Designing a minibinder against a beta/gamma crystallin domain protein

A phenylalanine sits beside a proline in a loop of the target, a beta/gamma crystallin 'Greek key' domain-containing protein, and offers its aromatic ring to a two-helix minibinder of 93 residues. Every structure and change in binding described here is computed, not measured.

Target sequence: MSQYSGKIIFYEGKCFTGRKLEVCGDCDNFQDRGFLNRVNSIRVESSAWICYDHPDFKGHQYILERGEYPDFYRWNAHNDHMGSCRPIKMHGEHYRIELFENCDFNGQCMEFCEDCPFLQGRGWNKTCVNSIRVYGDGAWVLYDEPNYRGRMYIVERGNYHSHTEWQAQNGNIQSLRRVVNYF

Starting binder: QASLFLRRLERAQREFQREIRQFLRRAQAQARRKAGRSGKSRHKARQKAQKLIQMARRLRRRSNRNFARELREFQRQEEFERRRQRSRRRRHQ

The two are predicted to dock like this:
């Protein structure tokens, strides 16, 4: 059972209007809670959240940190579809991640303790990241474009033996940042 | 809350521009280096550095365009919110 909880509120309308769904922990299907899978604004009152456009924690991933999101463009979505969410698993503010070129922690590797908006600028001269170790307490967001743009993928403390373990279709990662949790 | 979003956006832009400038300086220095290797090896190194310079300049331009677009959208959302606040106040009076 997950010990991670918080409070997030999803709204059908923009600017926090219409019907709402309040979630405090894992929610694997918004429709099971009587909520349509259309979300146009969000309030995150506590914790940080990973939200998915399909049920069962599948599809496009969006990272929602504490704050208000009056429109889905604020979480970098292209539509209003959202079907599941859970709190991001964090244990504190010590951040350390290690990227590997090949699966199973082989090949070139590089370690980060702070945000990197441009992996190639830090000497990551490979096109792929195919395994990852996340150490410490904090979680990370991976992006397939520089400057924290493009598709997003959450990685939490543990070992990821291939890019499919963070639900990516390929190993293209060009920036990464720490998940901010204001508790 | 709107202020927090703008601060994050501005910080990300500054950090990326800093990284790109540092990367450009290194690539330009590499392109100018003439020391110590065979002509073929030196030519390949210069060619690689020029490609990195071109890529970095393209990314810098794209970052500036994206930042400008995001600021405009932020301003439009702020105006929309102000209009809604005025409408709600009139309805309650």
């Amino acid at each position: 059972m997950s010990q991670y909880s918080g409070k997030i509120i999803f709204y059908e309308g923009k600017c926090f209007t219409g019907r709402k769904l309040e979630v405090c922990g894992d929610c694997d299907n918004f429709q099971d809670r009587g909520f349509l899978n259309r979300v146009n604004s969000i309030r995150v009152e506590s914790s940080a959240w990973i939200c998915y456009d399909h049920p069962d924690f599948k599809g496009h991933q969006y990272i929602l940190e504490r704050g208000e999101y009056p429109d889905f463009y604020r979480w970098n979505a292209h539509n209003d579809h959202m079907g599941s969410c859970r709190p991001i698993k964090m244990h504190g503010e010590h951040y350390r991640i290690e990227l590997f070129e090949n699966c199973d922690f082989n090949g070139q590797c590089m370690e980060f303790c702070e945000d990197c908006p441009f992996l190639q600028g830090r000497g990551w001269n490979k096109t792929c990241v195919n395994s990852i170790r996340v150490y410490g307490d904090g979680a990370w967001v991976l992006y397939d474009e520089p400057n924290y743009r493009g598709r997003m993928y959450i990685v939490e403390r543990g070992n990821y033996h291939s890019h499919t373990e963070w639900q990516a279709q390929n190993g293209n990662i060009q920036s990464l940042r720490r998940v901010v949790n204001y508790f | 809350q709107a202020s927090l979003f703008l601060r994050r956006l501005e910080r990300a832009q500054r950090e990326f521009q800093r990284e790109i400038r540092q990367f450009l300086r290194r690539a330009q220095a590499q392109a100018r280096r003439k020391a110590g290797r065979s002509g073929k090896s030196r030519h390949k190194a210069r060619q690689k550095a020029q490609k990195l310079i071109q890529m970095a300049r393209r990314l810098r331009r794209r970052s500036n365009r994206n930042f400008a677009r995001e600021l405009r959208e932020f301003q439009r959302q702020e105006e929309f919110e102000r209009r809604r606040q005025r409408s709600r106040r009139r309805r309650h009076q």

That phenylalanine is target F118, which starts out surrounded by binder F16, I20 and F23 from helix 1 and L59 from helix 2. Helix 2 continues past target R149, R74, P70 and C15. All mutations are in the binder, and each round is compared with the working design, the best so far.

Round 1 changes I to T at position 20, E to Y at position 70 and Q to R at position 77. I20 touches target F118, E70 forms a salt bridge with target R149, and Q77 rests on target P70. Predicted binding is far weaker, and the mutations are dropped. The binder shifts: T20 still meets F118, Y70 hydrogen-bonds to the backbone of target Y73 and A77, and R77 nears the similarly charged target K14. The lost salt bridge, charge repulsion and poorer nonpolar cover for F118 could all contribute.

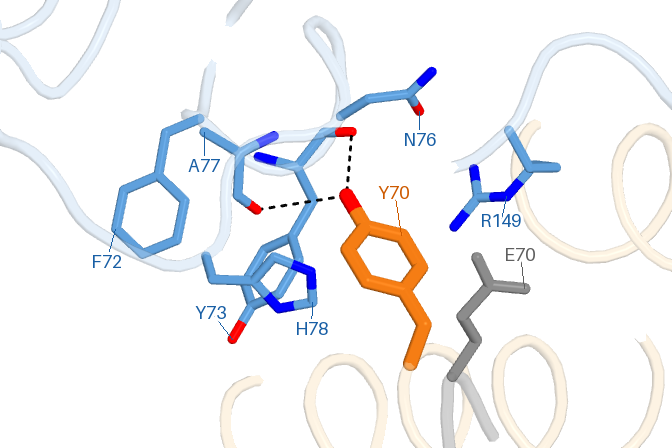
E to Y at position 70, with the old binder overlaid on the new pose, the old side chain gray, the new one orange and target F72, Y73, N76, A77, H78 and R149 blue. These views use one predicted model apiece and draw its polar contacts as dashes; some don't hold up in repeat predictions, and the text doesn't count them.

Round 2 changes A to S at position 2, a helix 1 site with no lasting target contact. Predicted affinity is essentially unchanged, and A2 stays. The serine only grazes target R74, probably too lightly to matter, while binder R8 loses its hydrogen bond to target Y182.

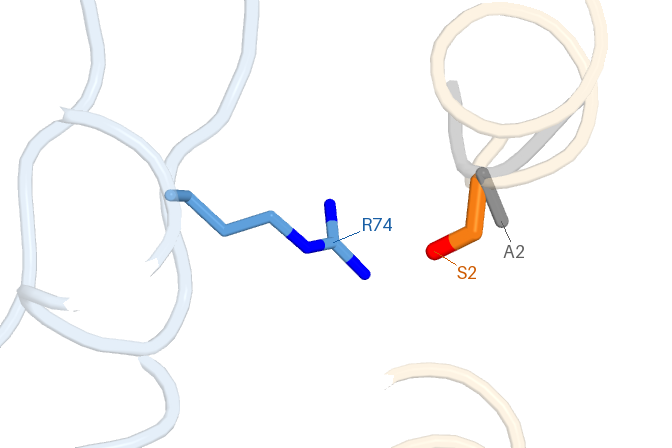
A to S at position 2, with target R74.

Round 3 changes R to L at position 8, the helix 1 arginine bonded to target Y182. Predicted affinity falls, so R8 is retained. Leucine finds no steady partner, and binder Q77 leaves target P70. A long polar side chain may suit this spot, though the hydrogen bond is an incomplete explanation, since round 2 loses it without evident cost.

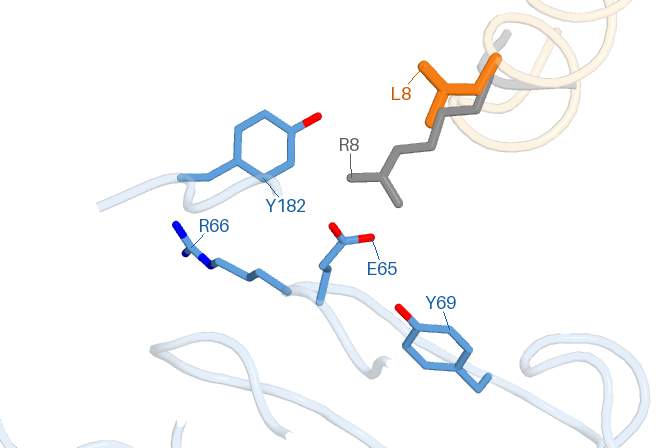
R to L at position 8, with target E65, R66, Y69 and Y182.

Round 4 combines E to D at position 15, R to M at position 69 and E to F at position 73. E15 and R69 lie near like charges, target D115 and R149 respectively, and E73 brushes target Y73. The set is predicted to be tolerated, without gain, and is not adopted. D15 skims target P117, M69 has no stable contact, and F73 lies against target Y73. Easing repulsion and adding a ring look helpful, so the contacts do not explain the flat result.

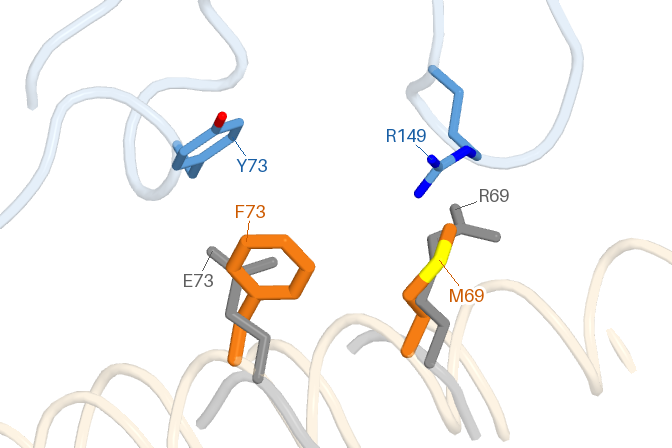
E to F at position 73 and R to M at position 69, with target Y73 and R149.

Round 5 changes E to L at position 81, where the glutamate on helix 2 only just reaches target C15. The mutation is predicted to boost binding and enters the working design. Leucine settles against target C15 and P70, which plausibly prefer a nonpolar neighbor to a charge. Nearby, binder E78 gains a salt bridge with target R74, and binder R84 meets target T17.

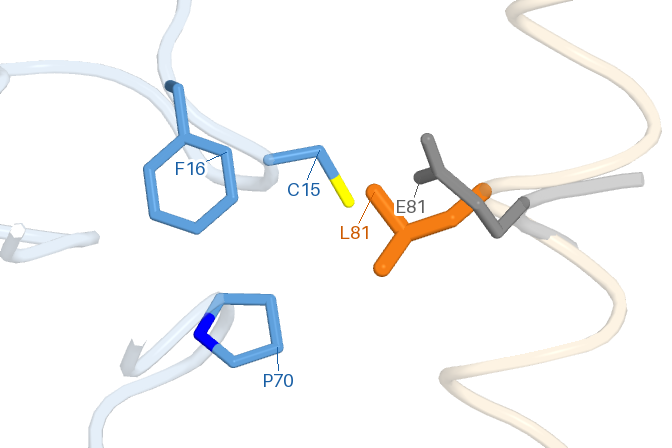
E to L at position 81, with target C15, F16 and P70.

Round 6 pairs F to V at position 16 with S to Y at position 63. F16 nestles among target P117, F118, P146 and N147, and S63 on helix 2 hydrogen-bonds to that same asparagine. Predicted affinity falls sharply, and both are discarded. The binder cannot be placed reliably, so its new contacts are unknown. Valine may leave a gap, or tyrosine may crowd the serine's site.

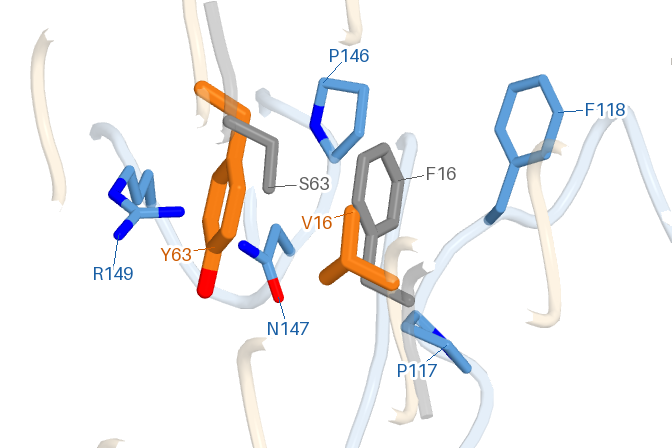
F to V at position 16 and S to Y at position 63, overlaid on the earlier pose, with target P117, F118, P146, N147 and R149.

Round 7 changes F to Y at position 5, Q to T at position 77 and R to E at position 82. F5 leans on target R74, Q77 now hydrogen-bonds to that arginine, and R82 has no steady contact. Predicted binding is stronger, and all three carry forward. Y5 keeps the R74 contact, E82 stays free, and T77 touches target P70 while hydrogen-bonding to target D71. Binder R84 trades target T17 for a hydrogen bond to the backbone of target C15. Threonine's methyl and hydroxyl seem well matched to a proline beside an aspartate, but its contribution is not isolated.

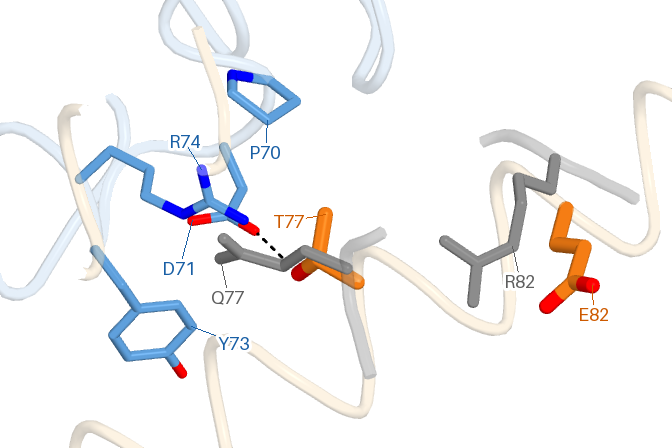
Q to T at position 77 and R to E at position 82, with target P70, D71, Y73 and R74.

Round 8 changes E to W at position 78, the helix 2 salt-bridge partner of target R74. This is predicted to be severely damaging, and E78 remains. No trustworthy arrangement of the complex emerges. Tryptophan cannot supply the negative charge, and its bulk may be an added burden.

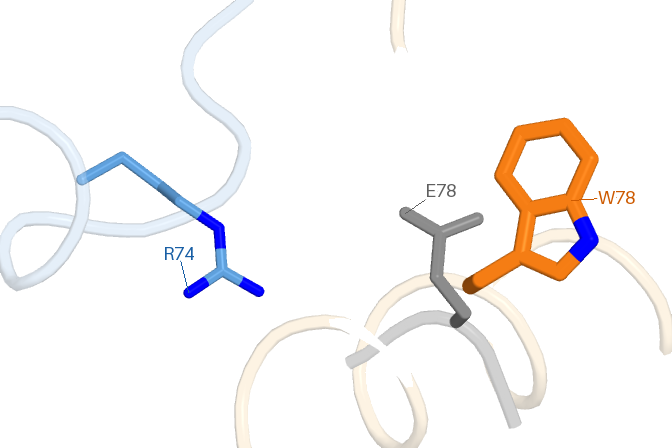
E to W at position 78, with target R74.

Round 9 changes F to L at position 16, the ring set among target P117, F118, P146 and N147. Predicted binding is weaker, so phenylalanine stays. Leucine keeps the other partners but misses P117, and binder E19 also loses that proline. The larger, flat ring probably fills this site better, which is consistent with round 6.

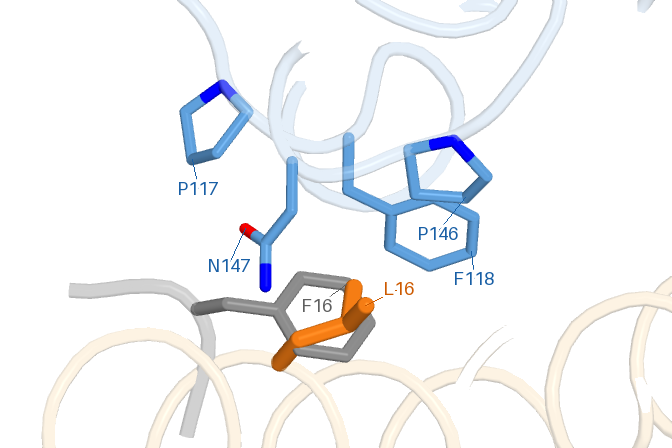
F to L at position 16, with target P117, F118, P146 and N147.

Round 10 changes E to R at position 78, again replacing the glutamate paired with target R74. The mutation is predicted to diminish binding and is set aside. R78 makes no persistent target contact. Both replacements tried here remove the negative charge, suggesting that the salt bridge matters.

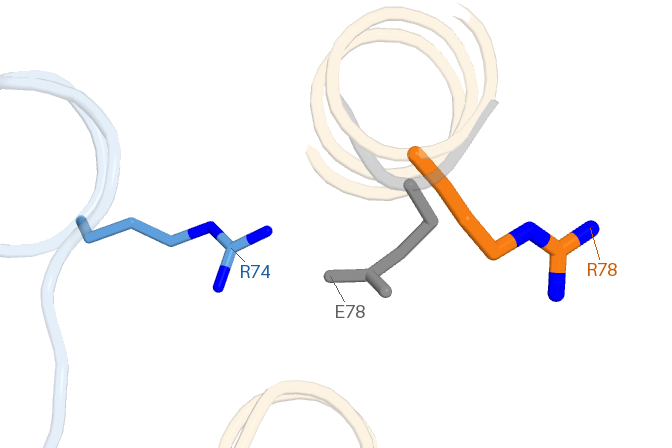
E to R at position 78, with target R74.

Round 11 changes A to N at position 12 and E to Q at position 73, whose side chains currently contact target Y148 and Y73 respectively. Predicted affinity rises, and both join the working design. Each new amide keeps its tyrosine partner. Binder R69 no longer sits near the like charge of target R149, while binder S63 loses its bond to target N147. Neutral polar groups may suit these tyrosines, but the contacts give no clear cause and neither mutation can take sole credit.

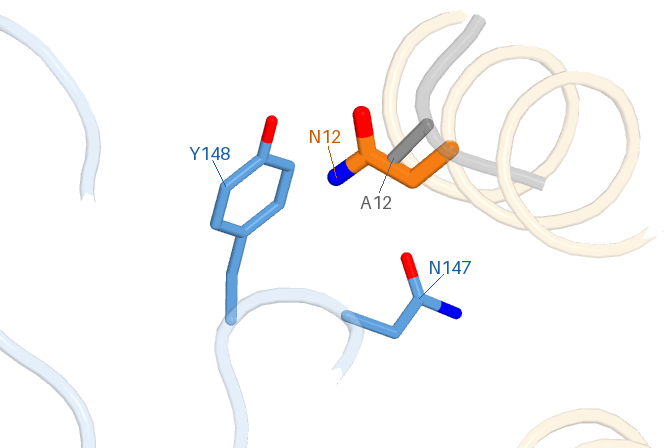
A to N at position 12, with target N147 and Y148.

Round 12 combines Y to D at position 5 with L to F at position 81. Y5 lies against target R74, and L81 against target C15. Predicted affinity falls, and neither is kept. D5 forms a salt bridge with R74, and F81 still touches C15, so a new charge pair is no guarantee of improvement. The lost ring at 5 or the added bulk at 81 could be responsible.

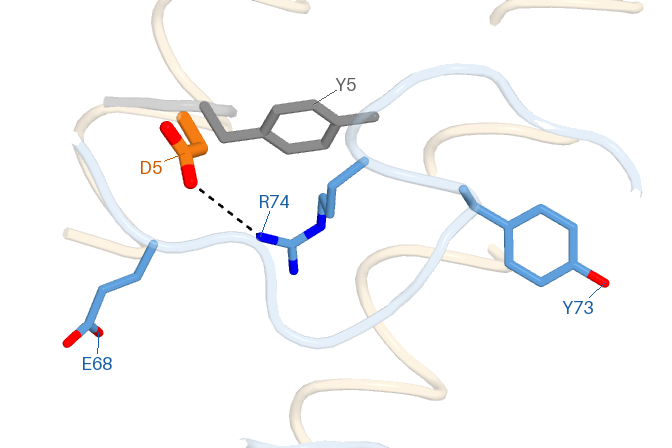
Y to D at position 5, with target E68, Y73 and R74.

Round 13 changes N to E at position 66 and Q to N at position 73, helix 2 residues resting on target R149 and Y73 respectively. Predicted binding holds about level, leaving the working design as it is. Both contacts persist, and binder R62 gains a salt bridge with target E145. E66 touches R149 without forming a salt bridge, which may be why its charge brings no evident benefit.

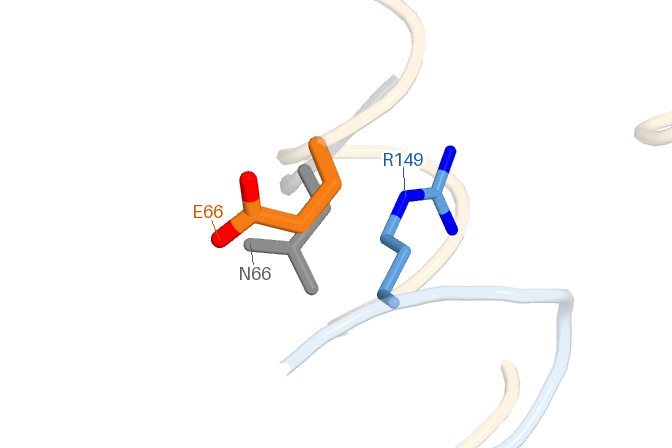
N to E at position 66, with target R149.

Round 14 changes L to I at position 4 and E to R at position 19, both on helix 1. L4 contacts target F183, while E19 lies along target P117 and F118 and forms a salt bridge with target R122. Predicted binding is much weaker, and the pair is rejected. The binder moves, I4 loses steady contact, and R19 keeps P117 and F118 but not the salt bridge. Charge reversal is a likely cause, although the change at 4 may share the blame.

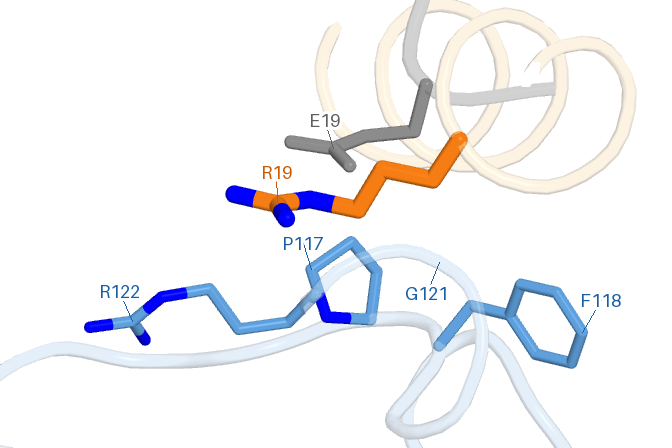
E to R at position 19, with target P117, F118, G121 and R122.

Round 15 changes L to A at position 4 and F to R at position 23, which touch target F183 and F118 respectively. The pair is predicted to diminish binding greatly and is dropped. There is no dependable structure from which to read contacts. Alanine may be too short to reach F183, and arginine may put an unwelcome charge beside F118.

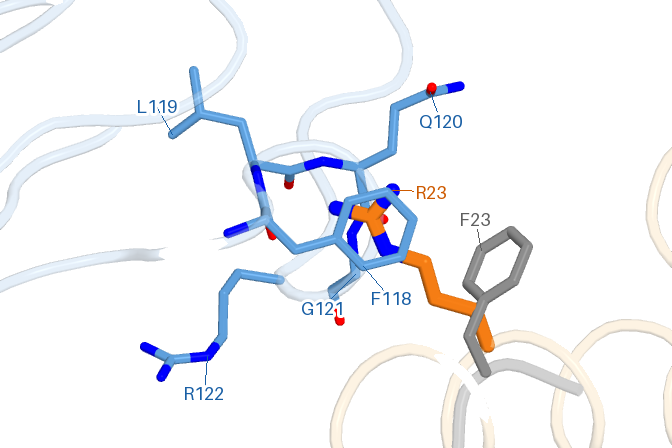
F to R at position 23, overlaid on the earlier pose, with target F118, L119, Q120, G121 and R122.

The best design overall is the one from round 11, carrying Y5, N12, Q73, T77, L81 and E82. Its predicted binding is far stronger than the starting binder's, and its interface is modelled with confidence.

Final binder: QASLYLRRLERNQREFQREIRQFLRRAQAQARRKAGRSGKSRHKARQKAQKLIQMARRLRRRSNRNFARELRQFQRTEEFLERRQRSRRRRHQ

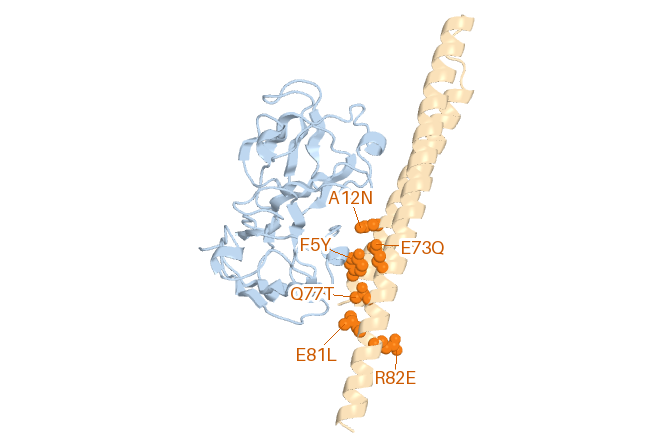
The whole final complex, with the target pale blue, the binder pale orange and side chains that differ from the start as orange spheres.

The predictions favor a binder that surrounds target F118 with large nonpolar side chains. The evidence is clearest for binder F16, while I20 and F23 change only alongside other mutations and L59 is untested. They also favor glutamates facing the target's arginines: E78 with R74 most directly, and probably E19 with R122 and E70 with R149. Leucine is preferred to glutamate at 81, beside target C15, and arginine to leucine at 8. Combined mutations lend more tentative support to binder L4 against target F183, a ring at 5 against target R74, threonine at 77 by target P70 and D71, and neutral amides at 12 and 73 beside target tyrosines. The changes to avoid, on these predictions, are shrinking or charging the cluster around target F118 and replacing the paired glutamates with aromatic or positive side chains.